# Fitting a minibinder to a rhodanese domain-containing protein

The site considered here mixes oily and charged chemistry: phenylalanine, leucine and methionine side chains on the target's helices lie among acidic, basic and amide groups. A binder must cover the nonpolar surface without crowding it or stranding a charge away from water.

The target is a rhodanese domain-containing protein from unclassified Candidatus Dependentiae. All structures here, and all verdicts on whether binding rises, falls or holds, are computed rather than measured.

Target sequence: MNRTVVFFMLLFLSGCSCEKKKGKPELLVINVLDAELFNDCHIKGSINVSFEQLEDFAKKLDKDTQIVIYCSNYQCTASFLGARMLKQMGFKNIWAYEAGMAGWFQSGLSLEGMCKQPYLTMKNVPLDMEKESDIEIITTQDLQNKLMQTLTSAKAVACGY

Starting minibinder: MTRKELASEILDRLQEEFGLSRQASALIAVIFLSVLANINADNVDEKAGAALRYLKREAKEILERDGSEAAEEVIEFLERKFDRVVERIRQ

Folding the sequences together gives this model.
């Protein structure tokens, strides 16, 4: 009576969910400080690409990659200028995190390192009360939210080590 | 002019008017803004000379590595721009 063969069972063996999930570009959080400052203190999950290496590093990336650039604090314009340079290269999902490592440290969020450098505790306020620019600025809270979303997605595909 | 507007102007003019590479232009702009970061009306007369000398020295080195043939013109542009910013700080 049952003419159902096991034939479709093989079609349902598309096992692990480790195949690529084309929906979301990866998020890179890039610290553009020197390696010594990065090793002292950095946002957990961020990578170090010194400002001098940033263009060459970015040439290897898909232009849809989500990139957040940060440096030490509001006084360091390298986050803004790095973001502007990458936008000139054609990246579509670029943010500058201008509060920087000091802003993250003073907010008590997840970090790595001894965090001993004096700049981390200095007064850290925006330089300008300015008009909008063509570079999107990301807040500490929104960066934390982005990182949490990425962590959730990474766990969903962990079977693909 | 805000610091972001100044930074963008320096970056864009170095690329468009002087033909500098994207990386050299951005690095010089970062240095330009960094030497001004701690200069204010209270210390500008003390600090501006050394800041300008440092900026010119670093920019010359970057321009040599970049192979720029407009180095003297770039240095002149940077000095004029620096002097204007300093004068506004004195106000």
């Amino acid at each position: 009576m049952n003419r159902t063969v096991v034939f479709f069972m093989l079609l349902f063996l598309s096992g692990c969910s480790c195949e690529k999930k084309k929906g979301k570009p990866e998020l890179l959080v890039i610290n553009v400080l020197d390696a010594e400052l990065f090793n002292d203190c950095h946002i957990k999950g961020s990578i170090n690409v010194s400002f001098e290496q940033l263009e060459d590093f970015a040439k290897k990336l898909d232009k849809d990659t989500q990139i957040v650039i940060y440096c030490s604090n509001y006084q360091c314009t390298a986050s803004f200028l790095g973001a502007r340079m990458l936008k000139q290269m054609g990246f579509k999902n670029i943010w500058a995190y201008e509060a920087g490592m000091a802003g993250w440290f003073q907010s008590g969020l997840s970090l790595e390192g001894m965090c001993k450098q004096p700049y981390l505790t200095m007064k850290n306020v925006p330089l300008d009360m300015e008009k909008e620019s063509d570079i999107e600025i990301i807040t500490t809270q929104d960066l934390q939210n982005k990182l949490m979303q990425t962590l959730t997605s990474a766990k969903a595909v962990a079977c693909g080590y | 002019m805000t610091r972001k507007e100044l930074a963008s102007e320096i970056l864009d003019r170095l690329q468009e008017e002087f033909g500098l590479s994207r990386q050299a232009s951005a690095l010089i702009a970062v240095i330009f803004l960094s030497v001004l970061a701690n200069i204010n009306a209270d210390n500008v007369d003390e600090k501006a000379g050394a800041a300008l000398r440092y900026l010119k020295r670093e920019a010359k080195e970057i321009l040599e590595r970049d192979g720029s043939e407009a180095a003297e013109e770039v240095i002149e542009f940077l000095e004029r721009k620096f002097d204007r910013v300093v004068e506004r700080i004195r106000q």

The binder meets the target mainly through its first two helices. Each round makes one substitution in the template, the best design so far.

## Round 1: Ala29 to Arg

Binder Ala29, in helix 2, rests against target Leu81. Changing it to Arg is instructive because it is predicted to impair binding severely. No reliable pose emerges, so the new contacts are unknown. A long, charged side chain probably cannot fit this close, nonpolar spot. Ala29 stays.

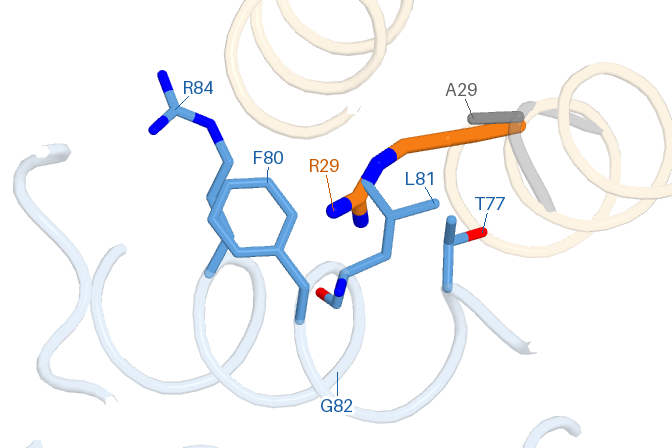
Ala29 to Arg, laid onto the earlier pose near target Thr77, Phe80, Leu81 and Arg84, with the old side chain gray, the new one orange and target residues blue. Here and below, any dashes link polar atoms that lie close in one sampled model; a bond that most other predictions lack is treated as absent in the text.

## Round 2: Leu33 to Asn

Further along helix 2, binder Leu33 touches target Thr77. In the Asn variant, predicted binding is stronger than in the template. Asn keeps that contact, while binder Arg3 trades a hydrogen bond with target Asp128 for one with the backbone of target Gln75. An amide may suit this polar neighborhood better than leucine does. Asn33 joins the template.

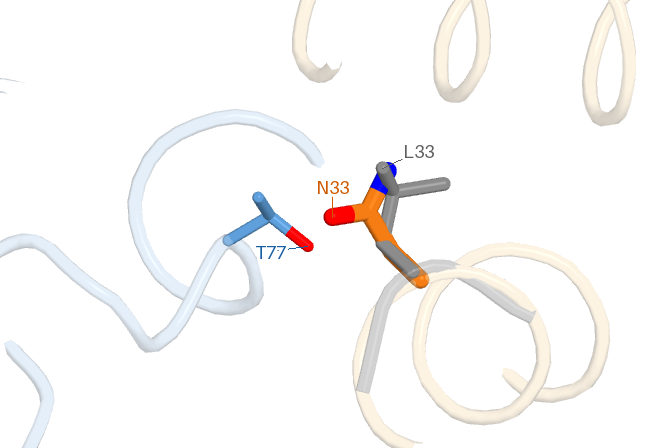
Leu33 to Asn, beside target Thr77.

## Round 3: Leu11 to Tyr

Binder Leu11, in helix 1, only grazes target Leu81, Arg84 and Gln88 in the current template. When Tyr is introduced, modelled binding improves. Tyr lies against all of these, reaches target Met85 and hydrogen-bonds to Gln88. A ring with a polar tip plausibly suits this mixed surface, although contacts alone do not establish the cause of the gain. Tyr11 is carried forward.

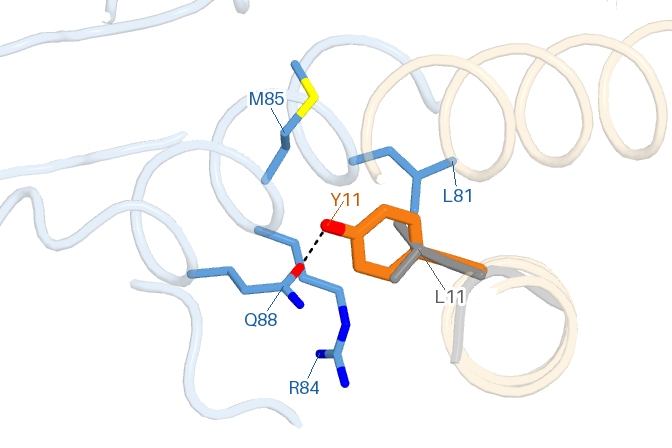
Leu11 to Tyr, with target Leu81, Arg84, Met85 and Gln88.

## Round 4: Ala26 to Met

Binder Ala26, in helix 2, sits against target Phe51. For Ala26 to Met, the model expects binding to fall. Met additionally reaches target Ala78, but the pose shifts. Binder Tyr11 gains target Phe51 and loses Arg84, binder Ala7 leaves target Leu81, and binder Arg3 loses its bond to target Gln75. The extra bulk seems to unseat the binder, so Ala26 remains.

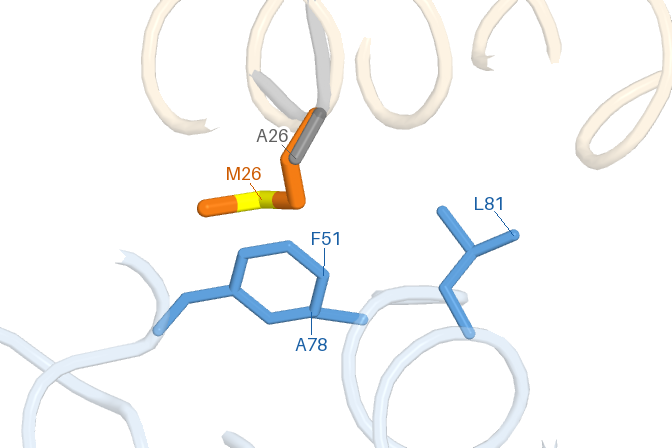
Ala26 to Met near target Phe51, Ala78 and Leu81, with the old binder laid onto the new pose.

## Round 5: Arg88 to Glu

The binder's Arg88, in helix 4, has no lasting contact with the target and is replaced by Glu. The predicted grip stays about as it was. Glu also makes no lasting contact, which probably explains why reversing the charge matters little, although binder Ala37 now touches target Gln75. The template is unchanged.

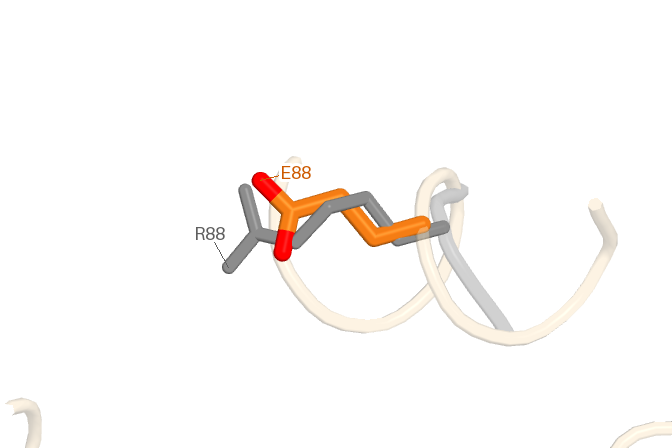
Binder Arg88 to Glu, with no target residue close enough to be drawn.

## Round 6: Ala7 to Leu

Binder Ala7, in helix 1, contacts target Leu81. Changing it to Leu is instructive because it is predicted to improve binding. Leu spans target Thr77 and Leu81, probably filling space that alanine leaves empty. Binder Ser8 also gains a hydrogen bond to target Arg84, and binder Lys4 a backbone bond to target Asp128, while binder Arg3 loses target Gln75 and Leu127. Leu7 enters the template.

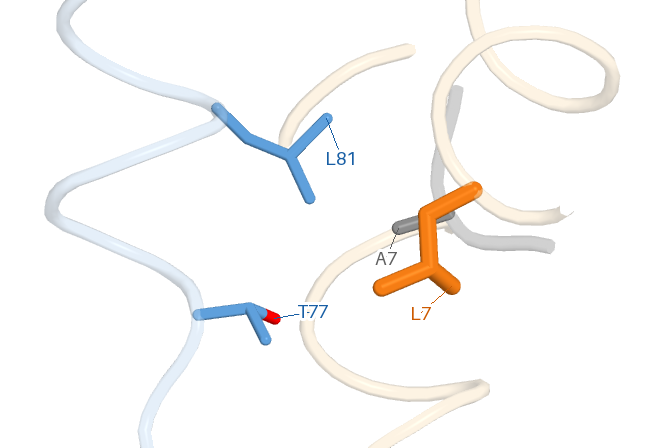
Ala7 to Leu, with target Thr77 and Leu81.

## Round 7: Leu27 to Asn

Binder Leu27, in helix 2, lies against target Phe51 and Glu52. In the Asn variant, computed binding is about as strong as in the template. Asn hardly reaches either residue, while binder Gln23 gains a hydrogen bond to the backbone of target Leu54. Either leucine's contacts contribute little or the new bond offsets their loss. Leu27 is retained.

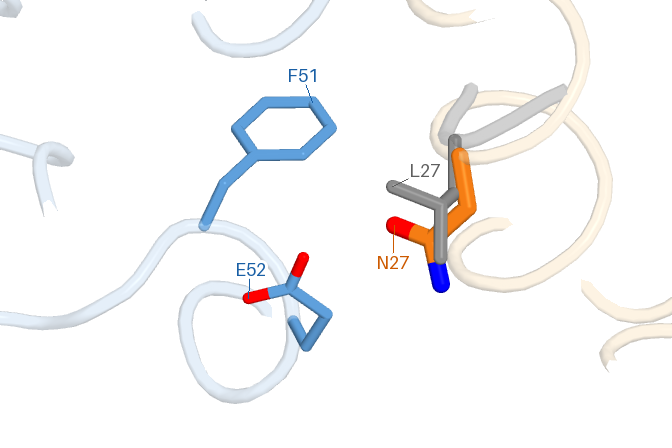
Leu27 to Asn, with target Phe51 and Glu52.

## Round 8: Leu7 to Phe

Binder Leu7 covers target Thr77 and Leu81. When Phe takes its place, predicted binding weakens sharply. The ring keeps those contacts and adds target Phe80, but binder Ser8 loses both its contact and its hydrogen bond with target Arg84. The space apparently accommodates a branched side chain better than a broad, rigid ring. Leu7 stays.

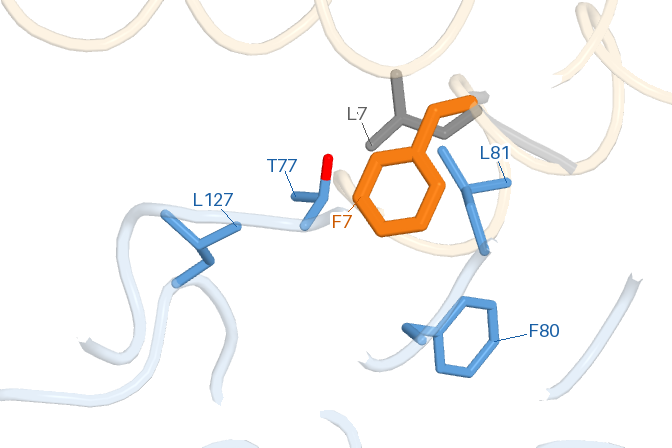
Leu7 to Phe, among target Thr77, Phe80, Leu81 and Leu127.

## Round 9: Asn33 to Gln

In the current template, binder Asn33 touches target Thr77 and hydrogen-bonds to the backbone of target Gln75. For Asn33 to Gln, the model expects binding to hold. Gln keeps Thr77, also bonds to Gln75 and reaches target Leu127, while binder Ala37 meets Gln75. An amide of either length appears to serve. Asn33 is kept.

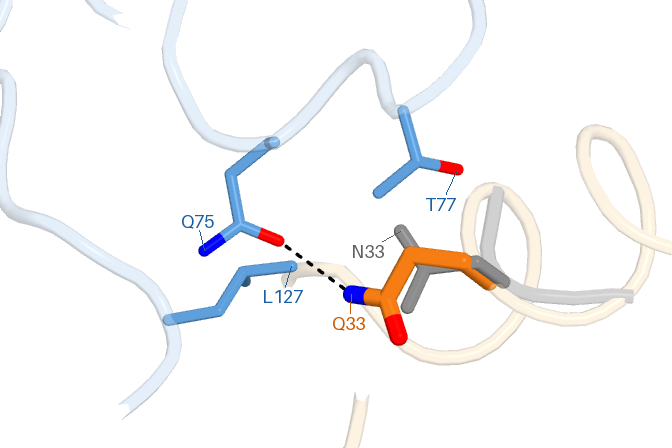
Asn33 to Gln, with target Gln75, Thr77 and Leu127.

## Round 10: Leu27 to Gln

Binder Leu27, next to target Phe51 and Glu52, is now replaced by Gln. The modelled grip remains much the same. Gln preserves both contacts, whereas Asn largely gave them up with a similar outcome, suggesting a tolerant position. Leu27 remains.

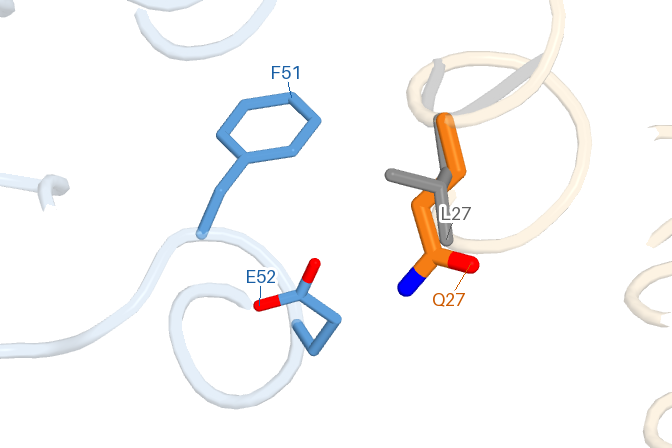
Leu27 to Gln, with target Phe51 and Glu52.

## Round 11: Tyr11 to Ala

Binder Tyr11 contacts target Leu81, Arg84 and Met85 and hydrogen-bonds to target Gln88. Trimming it to Ala is instructive because it scarcely moves predicted binding. Ala merely brushes Arg84, and binder Gln15 and Arg22 also lose touch with target Gln88. The contacts do not explain this tolerance. Leu7, added since round 3, may make the ring dispensable, but that is untested. Tyr11 stays.

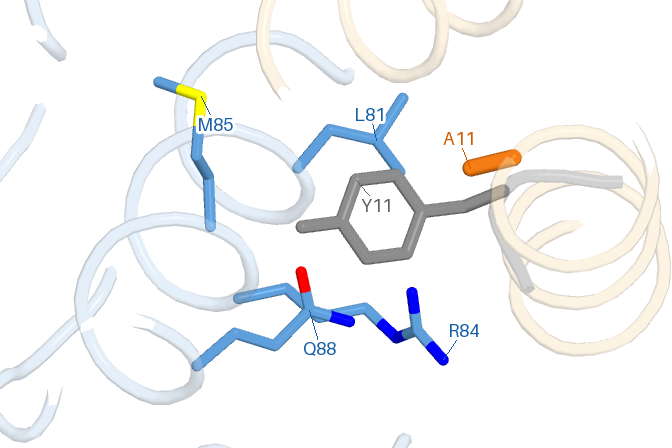
Tyr11 to Ala, with target Leu81, Arg84, Met85 and Gln88.

## Round 12: Arg22 to Asp

Binder Arg22, in helix 2, forms a salt bridge with target Glu55 and lies along target Met85, Gln88 and Met89. In the Asp variant, predicted binding is far weaker than in the template. Asp still touches Met85 but puts a negative charge near Glu55, and binder Tyr11 loses target Leu81. Repulsion and lost packing probably both contribute. Arg22 is retained.

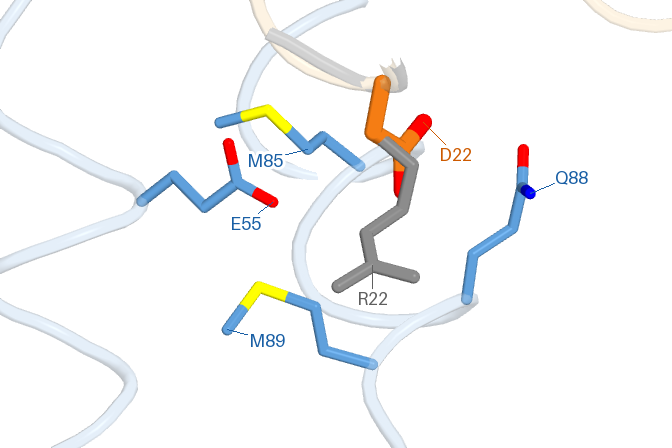
Arg22 to Asp, with target Glu55, Met85, Gln88 and Met89.

## Round 13: Lys4 to Arg

Binder Lys4, in helix 1, touches target Phe80, forms a salt bridge with target Glu98 and bonds through its backbone to target Asp128. When Arg is introduced, computed binding is essentially unchanged. Arg keeps these interactions and adds, on the target, a salt bridge to Asp128, a bond to the Glu130 backbone and contact with Ile137. Competition from water may limit the value of the extra polar bonds. Lys4 stays.

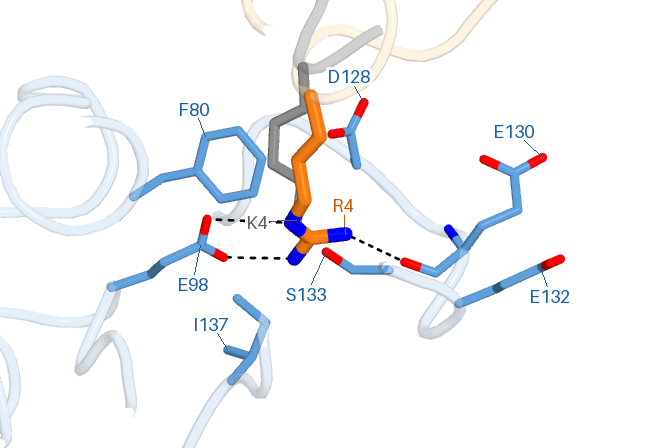
Lys4 to Arg, with target Phe80, Glu98, Asp128, Glu130 and Ile137.

## Round 14: Tyr11 to Asp

Binder Tyr11 spans target Leu81, Arg84, Met85 and Gln88. For Tyr11 to Asp, the model expects little change in binding. Asp touches Leu81 and forms a salt bridge with Arg84, while binder Leu7 and Ser8 lose their packing against those residues, respectively. Since Ala does about as well, the position seems permissive in this template, with no need for the salt bridge to compensate. Tyr11 is kept.

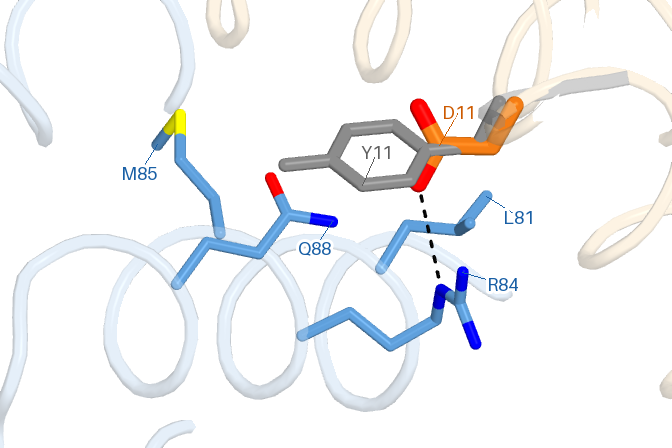
Tyr11 to Asp, with target Leu81, Arg84, Met85 and Gln88.

## Round 15: Asp12 to Leu

Binder Asp12, in helix 1, forms a salt bridge with target Arg84 and is exchanged for Leu. The predicted grip is about the same. Leu makes no persistent target contact, so the bridge probably contributes little, as is common for pairs exposed to water. Asp12 remains.

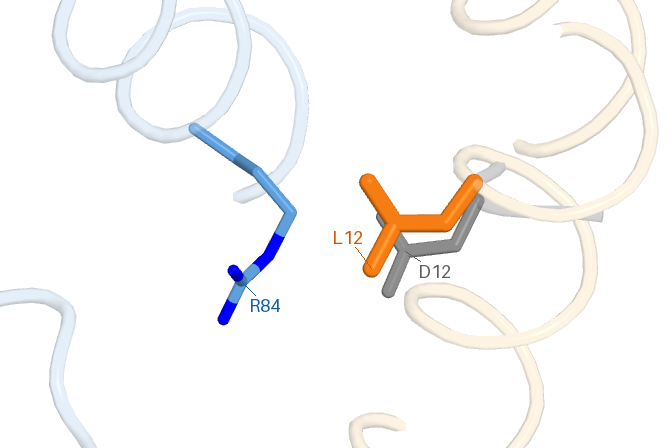
Asp12 to Leu, near target Arg84.

## Round 16: Lys4 to Met

Binder Lys4 contacts target Phe80, Glu98 and Asp128. Changing it to Met is instructive because it leaves predicted binding about level. Met loses the Glu98 salt bridge, keeps Phe80 and the Asp128 backbone bond, and adds target Thr77 and Leu127. Lys, Arg and Met all offer a long side chain to Phe80, which may matter more than charge. Lys4 stays.

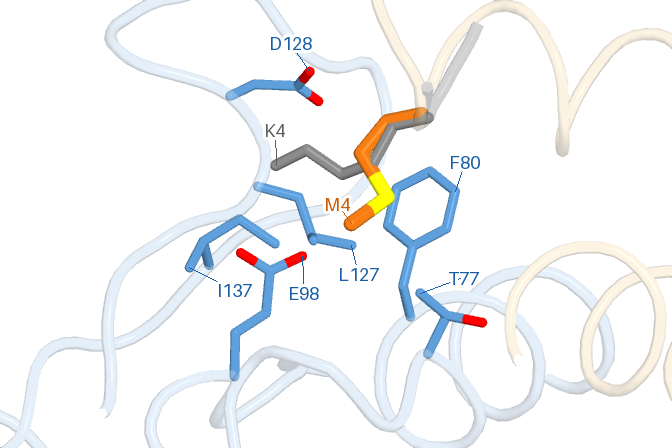
Lys4 to Met, with target Thr77, Phe80, Glu98, Leu127 and Asp128.

## The resulting design

The best design combines Leu33 to Asn, Leu11 to Tyr and Ala7 to Leu. It is predicted to bind far better than the starting minibinder, with a confidently modelled interface.

Final sequence: MTRKELLSEIYDRLQEEFGLSRQASALIAVIFNSVLANINADNVDEKAGAALRYLKREAKEILERDGSEAAEEVIEFLERKFDRVVERIRQ

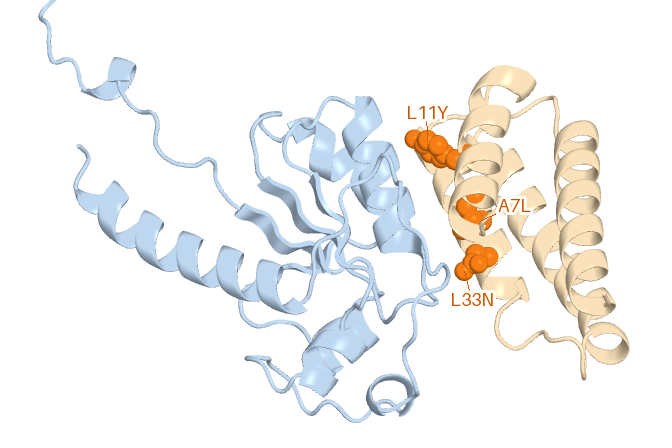
The final complex, with the target pale blue, the binder pale orange and the side chains that differ from the start as orange spheres.

## What this target wants

The predictions favor a close nonpolar fit over target Phe51, Thr77 and Leu81. That means small residues at binder positions 26 and 29 and a medium, branched one such as Leu at 7. Binder Val30 also covers this patch but was never varied. Around it, they favor Arg at binder position 22, facing target Glu55, and an amide at 33, near target Gln75 and Thr77.

Tyr is preferred to Leu at binder position 11, although Ala and Asp match Tyr in the later template. Binder positions 4, 12, 27 and 88 tolerate the substitutions tried, and extra salt bridges bring no clear predicted gain.

The predictions argue against Arg at binder position 29, Met at 26, Phe at 7 and Asp at 22, which suggests avoiding bulk in the tight center and negative charge beside target Glu55.